Engineer: The target is the Transposase InsH N-terminal domain-containing protein from Pseudomonadota: MLSLFADQERKAKLDSLGDPLTLLNKHVDFAALAVEIDRWAPRPSRAKGGRSPYPTELMTRLLILQHLFNLSDEQMEYQLLDRMSFQRFAGLKHAGRVPDRNTICVFRERLLQANVEHQIFAEVHRQLQ

The starting antibody Fv, with heavy (HC) and light (LC) chains each numbered sequentially, is: VH: QVQLQESGPGLVKPSETLSLTCTVSGFWDFLVNLHWVRQAPGKGLEWLGVINLLTMSDYNTPFTSRLTISVDTSKNQFSLKLSSVTAADTAVYYCARTFQGGSDHWGQGTLVTVSS VL: EIVLTQSPDFQSVTPKEKVTITCRASQSILGALHWYQQKPDQSPKLLIKHASTLQSGIPSRFSGSGSGTDFTLTINSLEAEDAATYYCQQNFFWLATFGQGTKLEIK

Predicted structure:
């Protein structure tokens, strides 16, 4: 009984989160933004044998989620595994295999070194106007 | 650098709507979270709600029917409206922002008294 | 709802002593816990974010630890200016809650 009520309240909160993500997905061209991000902050060389690199578009979507909900890299990894709405927004095809906290951290560091996080967030905001 | 300042009436009559504005000056990051927190006299901190600049908002459960938080990015302001107030809503009201962590910037707070 | 319970509610302490304040969450919040200091008639001030990360400008005598459900704020050599009320706060599921506060006084 307690578990059932907790699930219903959690589902209602998840549905509320899903509405804003649908709005983002409808109005923001993340594919085009990912192309610009690769220009602003070129991807690291793969000569060292990088494993399972995620597309810039996917990582950009995760960065947006992380900042919208004020999540640490650890919280982001956990919430991404736990929330179907986040997985759907990011375009993850199968539950259980998501970018881990190190992958998220490396992507953010790449953007910080190029000093472009502000441009990304400003462009997302502009497209939502 | 970043500064927040609450403004609004300090006295509100019971059953009316409490309305406050927080003005944010300095650096304005698109994805900061903006919060309202209150503190009744002699009591602890009570979180009221959050909004971001995409107008996504969420409220503490007891306030979902009475509370509206809004943002006006053209004025660097966000607002609180709390309807049907009673004496229990007398408190110091703070606005705060978070960016990559806890609330690192707070307004000075404004006392709102609900009294006839 | 995630409830944060602080302990103790009140503590009278001698300067230069080590002070420990605990915060217990009603369910796991990983490291999504932040600590604030509030002096009388002042706004809260962020001390520790993400359980253990010291906020810029905060003295190194403050430290935080914990994960999951049990968290600790430590003041390693209490100074007179540390007399204040301390709050923990979580934001694990987007919504935030505060602990009830711990008031520290200097003997």
């Amino acid at each position: 009984m307690l578990s059932l009520f907790a699930d219903q309240e959690r589902k209602a909160k998840l549905d509320s989160l899903g509405d804003p993500l649908t709005l983002l997905n409808k109005h923001v061209d993340f594919a085009a933004l990912a192309v610009e991000i690769d220009r602003w902050a070129p991807r690291p060389s793969r000569a060292k044998g990088g494993r399972s690199p995620y597309p810039t578009e996917l990582m950009t979507r995760l960065l947006i989620l992380q900042h919208l909900f004020n999540l640490s890299d650890e919280q982001m990894e956990y919430q991404l595994l736990d929330r179907m709405s986040f997985q759907r927004f990011a375009g993850l095809k199968h539950a259980g295999r998501v970018p881990d906290r190190n992958t998220i951290c490396v992507f953010r560091e790449r953007l910080l070194q190029a000093n472009v996080e502000h441009q990304i967030f400003a462009e997302v905001h502009r497209q939502l106007q | 650098q970043v500064q927040l300042q609450e403004s609004g009436p300090g006295l509100v009559k019971p059953s009316e709507t409490l309305s406050l504005t927080c003005t944010v000056s300095g650096f304005w990051d698109f994805l900061v979270n903006l919060h309202w927190v209150r503190q009744a006299p002699g009591k602890g901190l009570e979180w009221l709600g959050v909004i971001n600049l995409l107008t996504m908002s969420d409220y503490n459960t007891p306030f979902t029917s009475r509370l509206t938080i809004s943002v006006d990015t053209s004025k660097n302001q966000f607002s609180l409206k709390l309807s049907s107030v009673t004496a229990a809503d007398t408190a110091v009201y703070y606005c705060a922002r978070t960016f990559q962590g806890g609330s690192d910037h707070w307004g000075q707070g404004t006392l709102v008294t609900v009294s006839s | 709802e995630i409830v944060l319970t602080q302990s103790p509610d009140f503590q009278s302490v001698t300067p230069k002593e080590k002070v420990t304040i605990t915060c217990r969450a009603s369910q796991s919040i990983l490291g999504a816990l932040h600590w604030y200091q509030q002096k009388p008639d002042q706004s809260p001030k962020l001390l520790i974010k993400h359980a253990s990360t010291l906020q810029s400008g905060i003295p190194s005598r403050f430290s935080g630890s914990g994960s999951g459900t049990d968290f600790t704020l430590t003041i390693n050599s209490l100074e007179a200016e540390d007399a204040a009320t301390y709050y923990c706060q979580q934001n694990f599921f987007w919504l935030a809650t505060f602990g009830q506060g711990t008031k520290l006084e200097i003997k």

Analyst: Every structure and binding outcome here is computed rather than measured.

Engineer: What does LC Leu30Asp do to binding?

Analyst: It leaves predicted binding about unchanged. In CDR-L1, the leucine rests against target Glu74 and Tyr78. The aspartate instead hydrogen-bonds to target Ser72 and puts its negative charge near Glu74. The pose shifts, HC Phe30 gains contacts, and CDR-H3 loses its backbone bonds to target Asn70. Gains and losses may cancel. The starting design remains the parent, meaning the best so far.

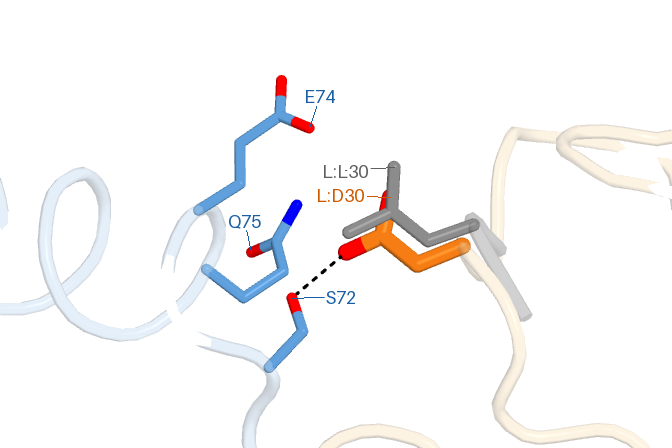
LC Leu30Asp near target Ser72, Glu74 and Gln75, with the old binder laid onto the new pose, the old side chain gray, the new one orange and target residues blue. Here and below, any dashes link polar atoms that lie close in one sampled model; only those that persist from model to model count as bonds in the text.

Engineer: True or false: the LC Phe92Val design binds less tightly than the parent.

Analyst: False; predicted binding is roughly equal. This CDR-L3 residue gives up its contact with target Tyr78 and its backbone hydrogen bond to Gln79, and its backbone bonds to target Arg10 instead. The aromatic ring seems dispensable here, but the swap is not kept.

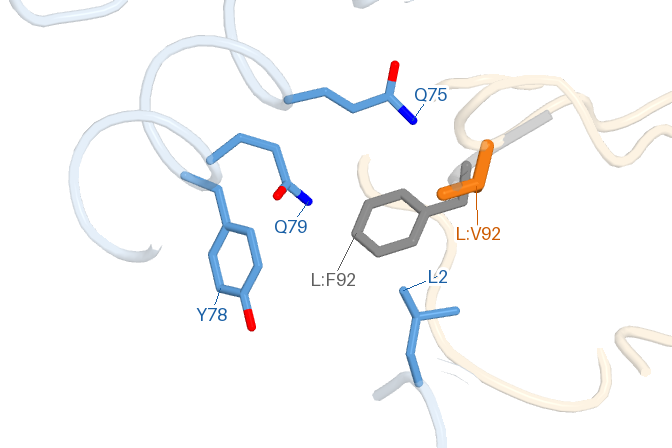
LC Phe92Val with target Leu2, Gln75, Tyr78 and Gln79.

Engineer: Is binding gained or reduced with HC Leu53Thr?

Analyst: Neither; it is predicted to stay about the same. Neither leucine nor threonine makes lasting contact with the target from this CDR-H2 position, which probably explains why. The parent stays.

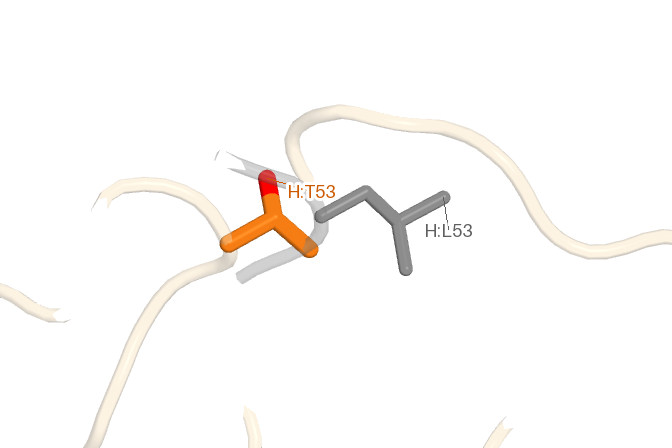
HC Leu53Thr, with no target residue close enough to draw.

Engineer: Explain what HC Leu31Tyr does to binding.

Analyst: It impairs predicted binding. The CDR-H1 leucine nestles against target His67, Leu68 and Phe121. Tyrosine keeps His67 and Phe121 but loses Leu68, and HC Phe99 also comes off target His67. Although some contacts form elsewhere, the larger, polar-tipped ring seems to fit this mostly hydrophobic patch less well. Leucine stays.

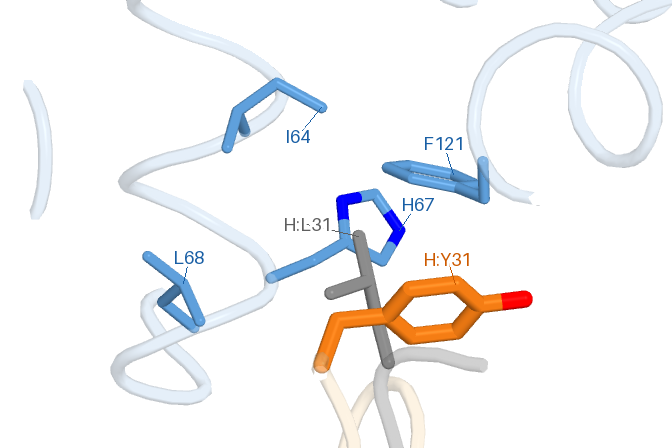
HC Leu31Tyr among target Ile64, His67, Leu68 and Phe121.

Engineer: True or false: HC Leu54His makes the antibody bind less tightly.

Analyst: True, it is predicted to bind far less tightly. The CDR-H2 leucine sits among target Leu24, Leu68 and Leu128. With histidine, no reliable binding arrangement emerges, so there are no new contacts to read. A polar ring is probably costly to bury among leucine side chains, which offer it no hydrogen-bond partner. The swap is dropped.

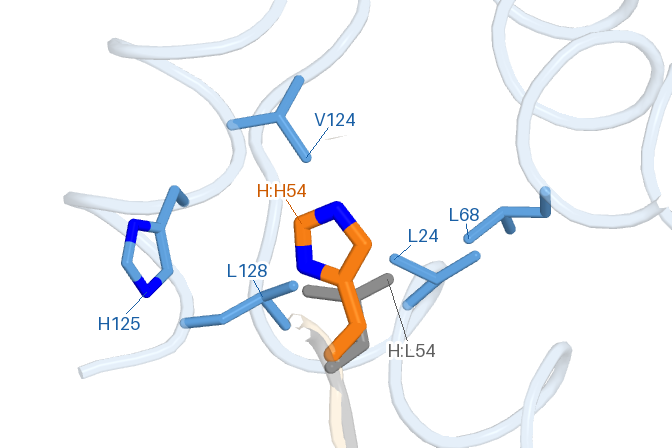
HC Leu54His laid onto the earlier design's pose, with target Leu24, Leu68, Val124, His125 and Leu128.

Engineer: Is binding gained or reduced with HC Leu31Lys?

Analyst: Reduced, and sharply, in the prediction. The leucine's partners are target His67, Leu68 and Phe121, whereas the lysine design cannot be placed on the target with any certainty. My inference is that this patch tolerates a buried charge even less than it does tyrosine. The parent stands.

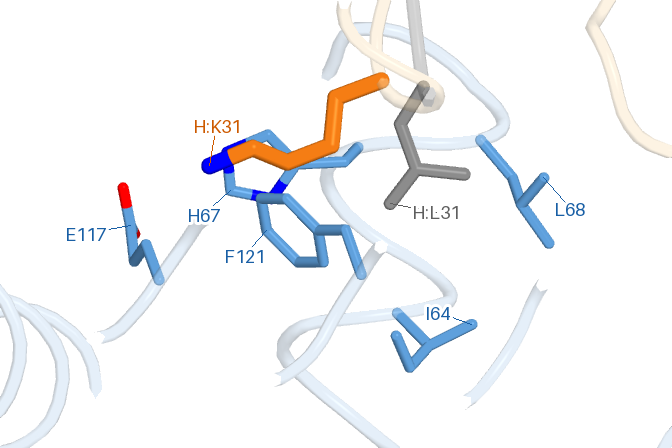
HC Leu31Lys laid onto the earlier design's pose, with target Ile64, His67, Leu68, Glu117 and Phe121.

Engineer: What does HC Leu53Phe + HC Gln100His do to binding?

Analyst: It enhances predicted binding. Where HC Leu53 has no stable partner, phenylalanine reaches target His67, Leu68 and Leu128. In CDR-H3, the glutamine's hydrogen bond to target His67 and its backbone bond to Asn70 give way to a histidine lying against target His67 and Arg108. The pose shifts, bringing HC Leu31 to target Val124 and HC Leu54 to target Pro20. Broader packing may explain the gain, but neither swap can take the credit alone. Both go into the new parent.

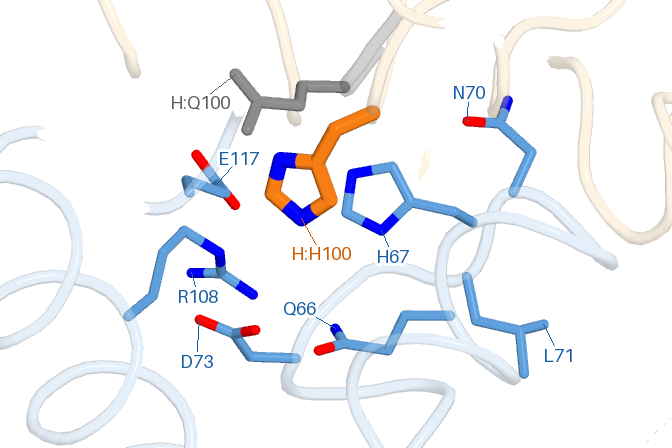
HC Gln100His with nearby target residues, including Gln66, His67, Asn70 and Arg108.

Engineer: True or false: adding LC Leu95Arg weakens binding relative to that parent.

Analyst: False; it is predicted to bind more tightly. The CDR-L3 leucine touches target Arg10, and the arginine replaces that contact with a nearby like charge, which would normally be unfavorable. Elsewhere, HC His100 gains target Gln66 while HC Asp29 loses target Phe121. These contacts do not explain the improvement. The swap is carried forward.

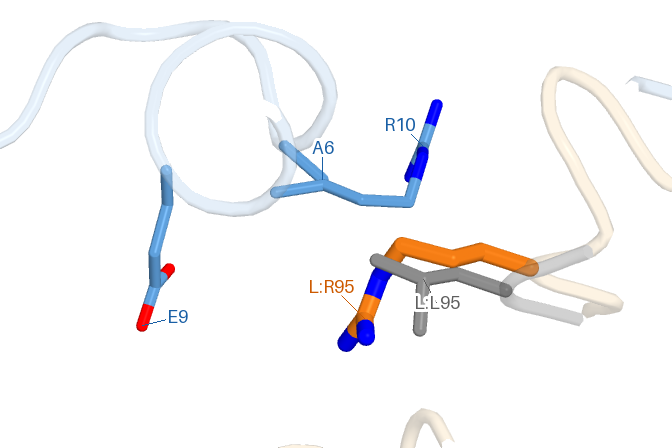
LC Leu95Arg beside target Ala6, Glu9 and Arg10.

Engineer: Is binding gained or reduced with HC Gly101Gln?

Analyst: Greatly reduced, as modelled. The CDR-H3 glycine bonds through its backbone to target Asn70. Glutamine hydrogen-bonds to the backbone of Asn70 and to target Gln75, and touches Ser72. However, the pose moves: HC Phe99 loses target Phe121, and HC His100 loses target Gln66 and its bond to the Leu71 backbone. The loop may need glycine's small size or flexibility to seat its neighbors, so glycine stays.

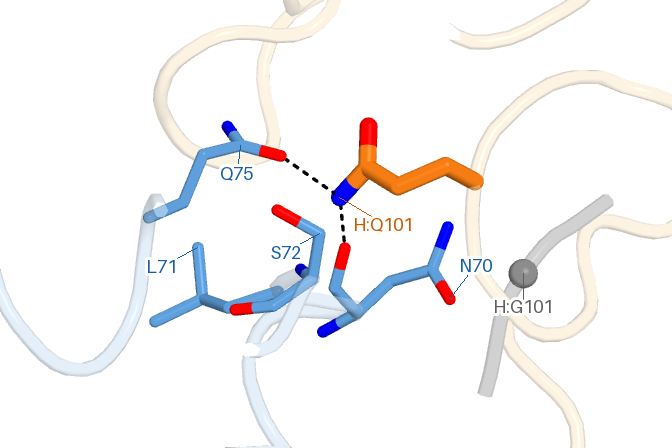
HC Gly101Gln with target Asn70, Leu71, Ser72 and Gln75.

Engineer: Explain the effect of LC Gly31Ser.

Analyst: It impairs computed binding. This CDR-L1 glycine has no regular target partner, while serine hydrogen-bonds to target Glu74 through both backbone and side chain. The pose shifts, and although HC Phe30 gains contacts, HC Phe99 leaves target His67 and Phe121, and HC His100 leaves target Gln66. The new bonds apparently do not repay the disturbed CDR-H3 packing. The parent is retained.

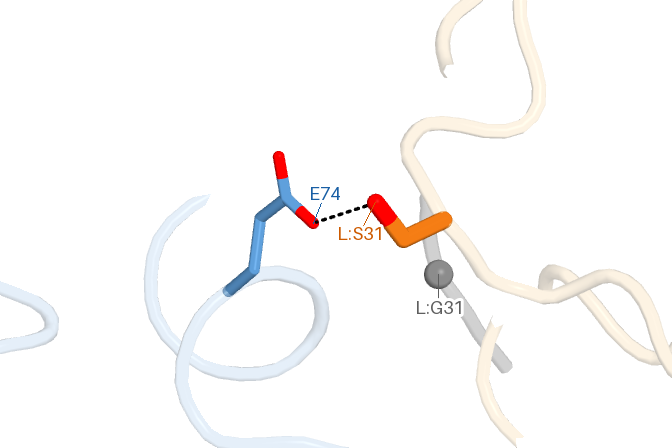
LC Gly31Ser beside target Glu74.

Engineer: True or false: the LC Trp94Leu design binds less tightly than the parent.

Analyst: False; its predicted binding is tighter. The CDR-L3 tryptophan leans on target Phe69 and hydrogen-bonds to the backbone of Leu68. Leucine keeps only the Phe69 contact. A smaller hydrophobic side chain may sit more comfortably, though the contacts alone do not account for the gain. This design becomes the parent.

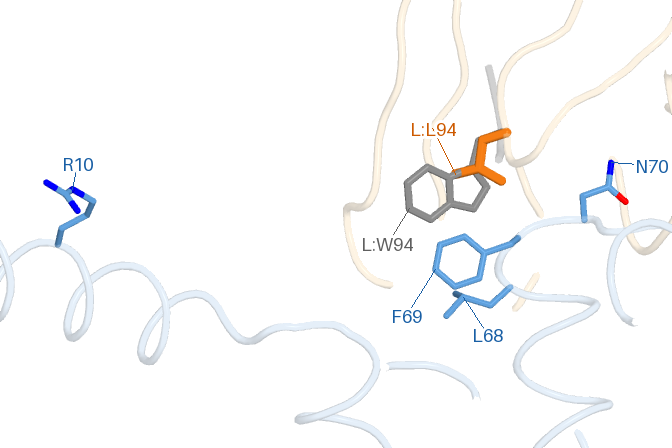
LC Trp94Leu with target Arg10, Leu68, Phe69 and Asn70.

Engineer: Is binding gained or reduced with HC Phe30Leu + HC Leu31Glu?

Analyst: Reduced by a large predicted margin. In CDR-H1, HC Phe30 spans target Val124, His125 and Leu128, but leucine reaches only His125. HC Leu31 now meets target Ile64, Leu68 and Phe121, and glutamate keeps only Phe121. The pose shifts, and HC Met56 loses target Leu68 and Phe69. A penalty for charge at HC position 31 would agree with the lysine design, but the lost ring could matter too. Neither swap is kept.

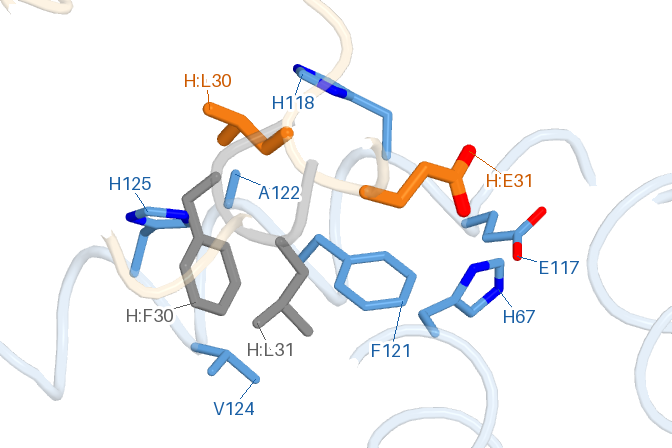
HC Phe30Leu + HC Leu31Glu with target residues including His67, Phe121, Val124 and His125.

Engineer: What does HC Phe99Leu do to binding?

Analyst: It leaves expected binding essentially unchanged. The CDR-H3 phenylalanine touches target His67, Glu117, His118 and Phe121. Leucine holds on to His67 and Phe121, which suggests that hydrophobic contact with those residues is enough. The parent keeps phenylalanine.

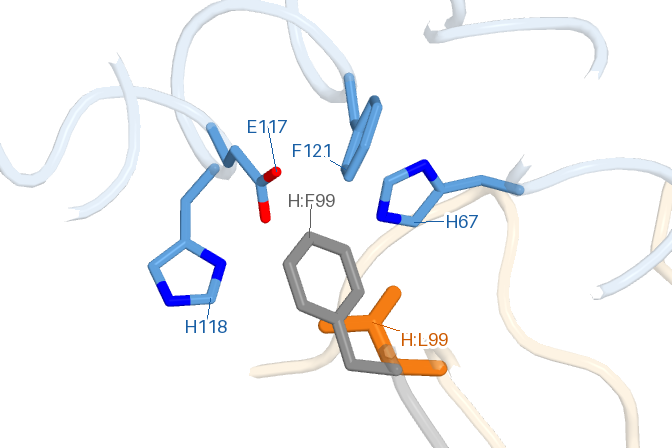
HC Phe99Leu among target His67, Glu117, His118 and Phe121.

Engineer: True or false: HC Phe99Thr + LC Phe93Val binds less tightly than the parent.

Analyst: True; predicted binding is far weaker, and the complex has no dependable pose. In the parent, HC Phe99 covers the patch around target His67 and Phe121, while LC Phe93 in CDR-L3 lies among target Phe69, Leu71, Gln79, Arg83 and Phe86. Replacing both rings with short, branched side chains probably removes too much packing, although their separate effects are unknown. Both phenylalanines stay.

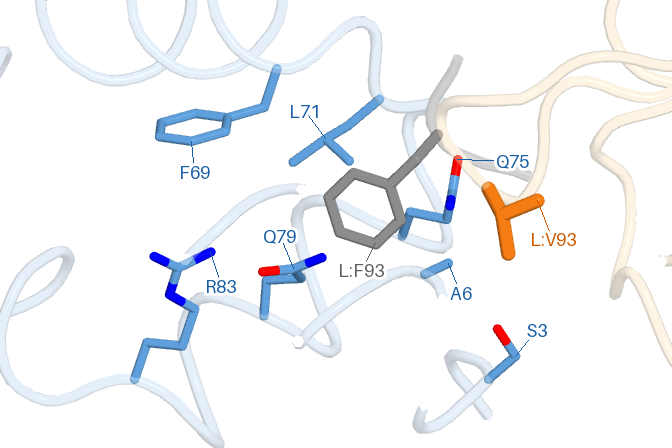
LC Phe93Val with target residues including Phe69, Leu71, Gln79 and Arg83.

Engineer: Is binding gained or reduced with HC Phe27Leu + HC Leu31Thr?

Analyst: Reduced, according to the prediction. At HC position 27 in CDR-H1, leucine touches target His118 just as phenylalanine does. The threonine keeps target Phe121 and adds a backbone hydrogen bond to His67, but loses Ile64 and Leu68. HC Met56 again comes off target Leu68 and Phe69. That fits a preference for leucine at HC position 31, though this design does not isolate it. The pair is dropped.

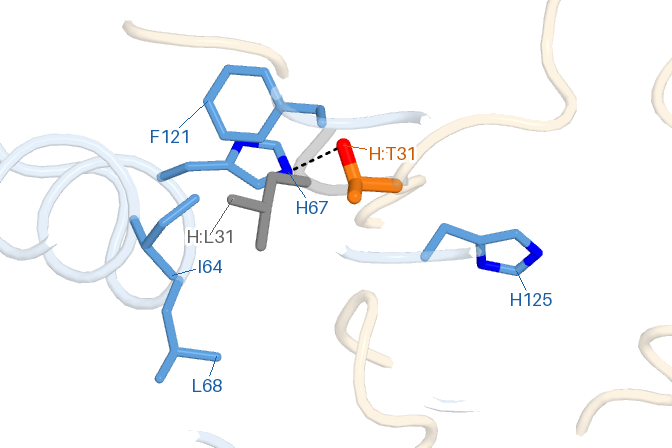
HC Leu31Thr with target Ile64, His67, Leu68, Phe121 and His125.

Engineer: Explain what LC Leu30His + LC Asn91Glu does to binding.

Analyst: It impairs modelled binding. Histidine preserves the leucine's backbone bond to target Ser72 and its contacts with Glu74 and Gln75, but loses Tyr78. In CDR-L3, the asparagine hydrogen-bonds to the backbone of target Asn70, whereas glutamate bonds to its side chain; both keep a backbone bond to target Gln75. Since aspartate is tolerated at LC position 30 in the starting design, the new charge at 91 may be the problem, but that remains uncertain. The parent stays.

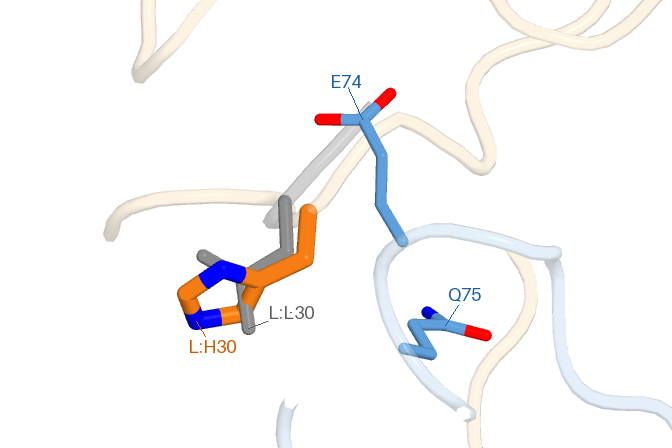
LC Leu30His near target Glu74 and Gln75, with the old binder laid onto the new pose.

Engineer: Which design is best overall?

Analyst: The one carrying HC Leu53Phe + HC Gln100His + LC Trp94Leu + LC Leu95Arg. It is predicted to bind far better than the start, with a confidently modelled interface. Its sequence is: VH: QVQLQESGPGLVKPSETLSLTCTVSGFWDFLVNLHWVRQAPGKGLEWLGVINFLTMSDYNTPFTSRLTISVDTSKNQFSLKLSSVTAADTAVYYCARTFHGGSDHWGQGTLVTVSS VL: EIVLTQSPDFQSVTPKEKVTITCRASQSILGALHWYQQKPDQSPKLLIKHASTLQSGIPSRFSGSGSGTDFTLTINSLEAEDAATYYCQQNFFLRATFGQGTKLEIK

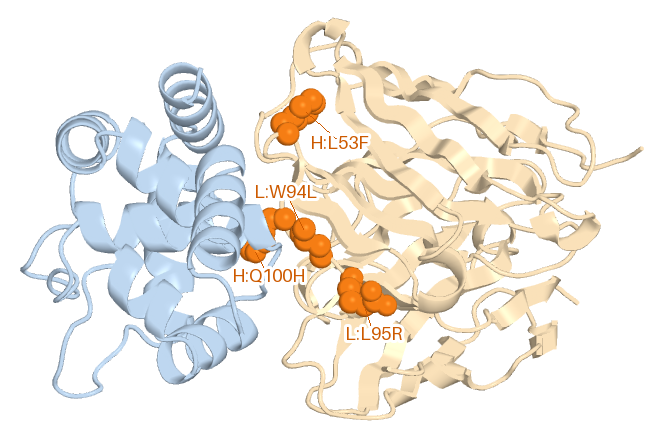
The whole final complex, with the target pale blue, the binder pale orange and side chains that differ from the start as orange spheres.

Engineer: What does this target want from a binder?

Analyst: The predictions favor hydrophobic coverage of its helices. HC Leu31 fits against target Ile64, Leu68 and Phe121, and HC Phe30 covers target Val124, His125 and Leu128. HC Leu54 and HC Met56 meet target Leu68, while phenylalanine or leucine at HC position 99 covers target His67 and Phe121. Around target Phe69, the best design has an aromatic LC Phe93, with leucine preferred to tryptophan at LC position 94.

At the target's Asn70 to Ser72 loop, the favored arrangement uses hydrogen bonds involving backbone atoms, made by HC His100, HC Gly101, LC Leu30 and LC Asn91. HC Phe53 is favored together with HC His100, and LC Arg95 on its own, although neither HC Phe53 nor LC Arg95 holds a steady contact in the final complex.

The predictions disfavor polar or charged replacements at HC positions 31 and 54, shrinking HC Phe99 and LC Phe93 together, and replacing HC Gly101 or LC Gly31 with side chains that add hydrogen bonds at the expense of neighboring packing.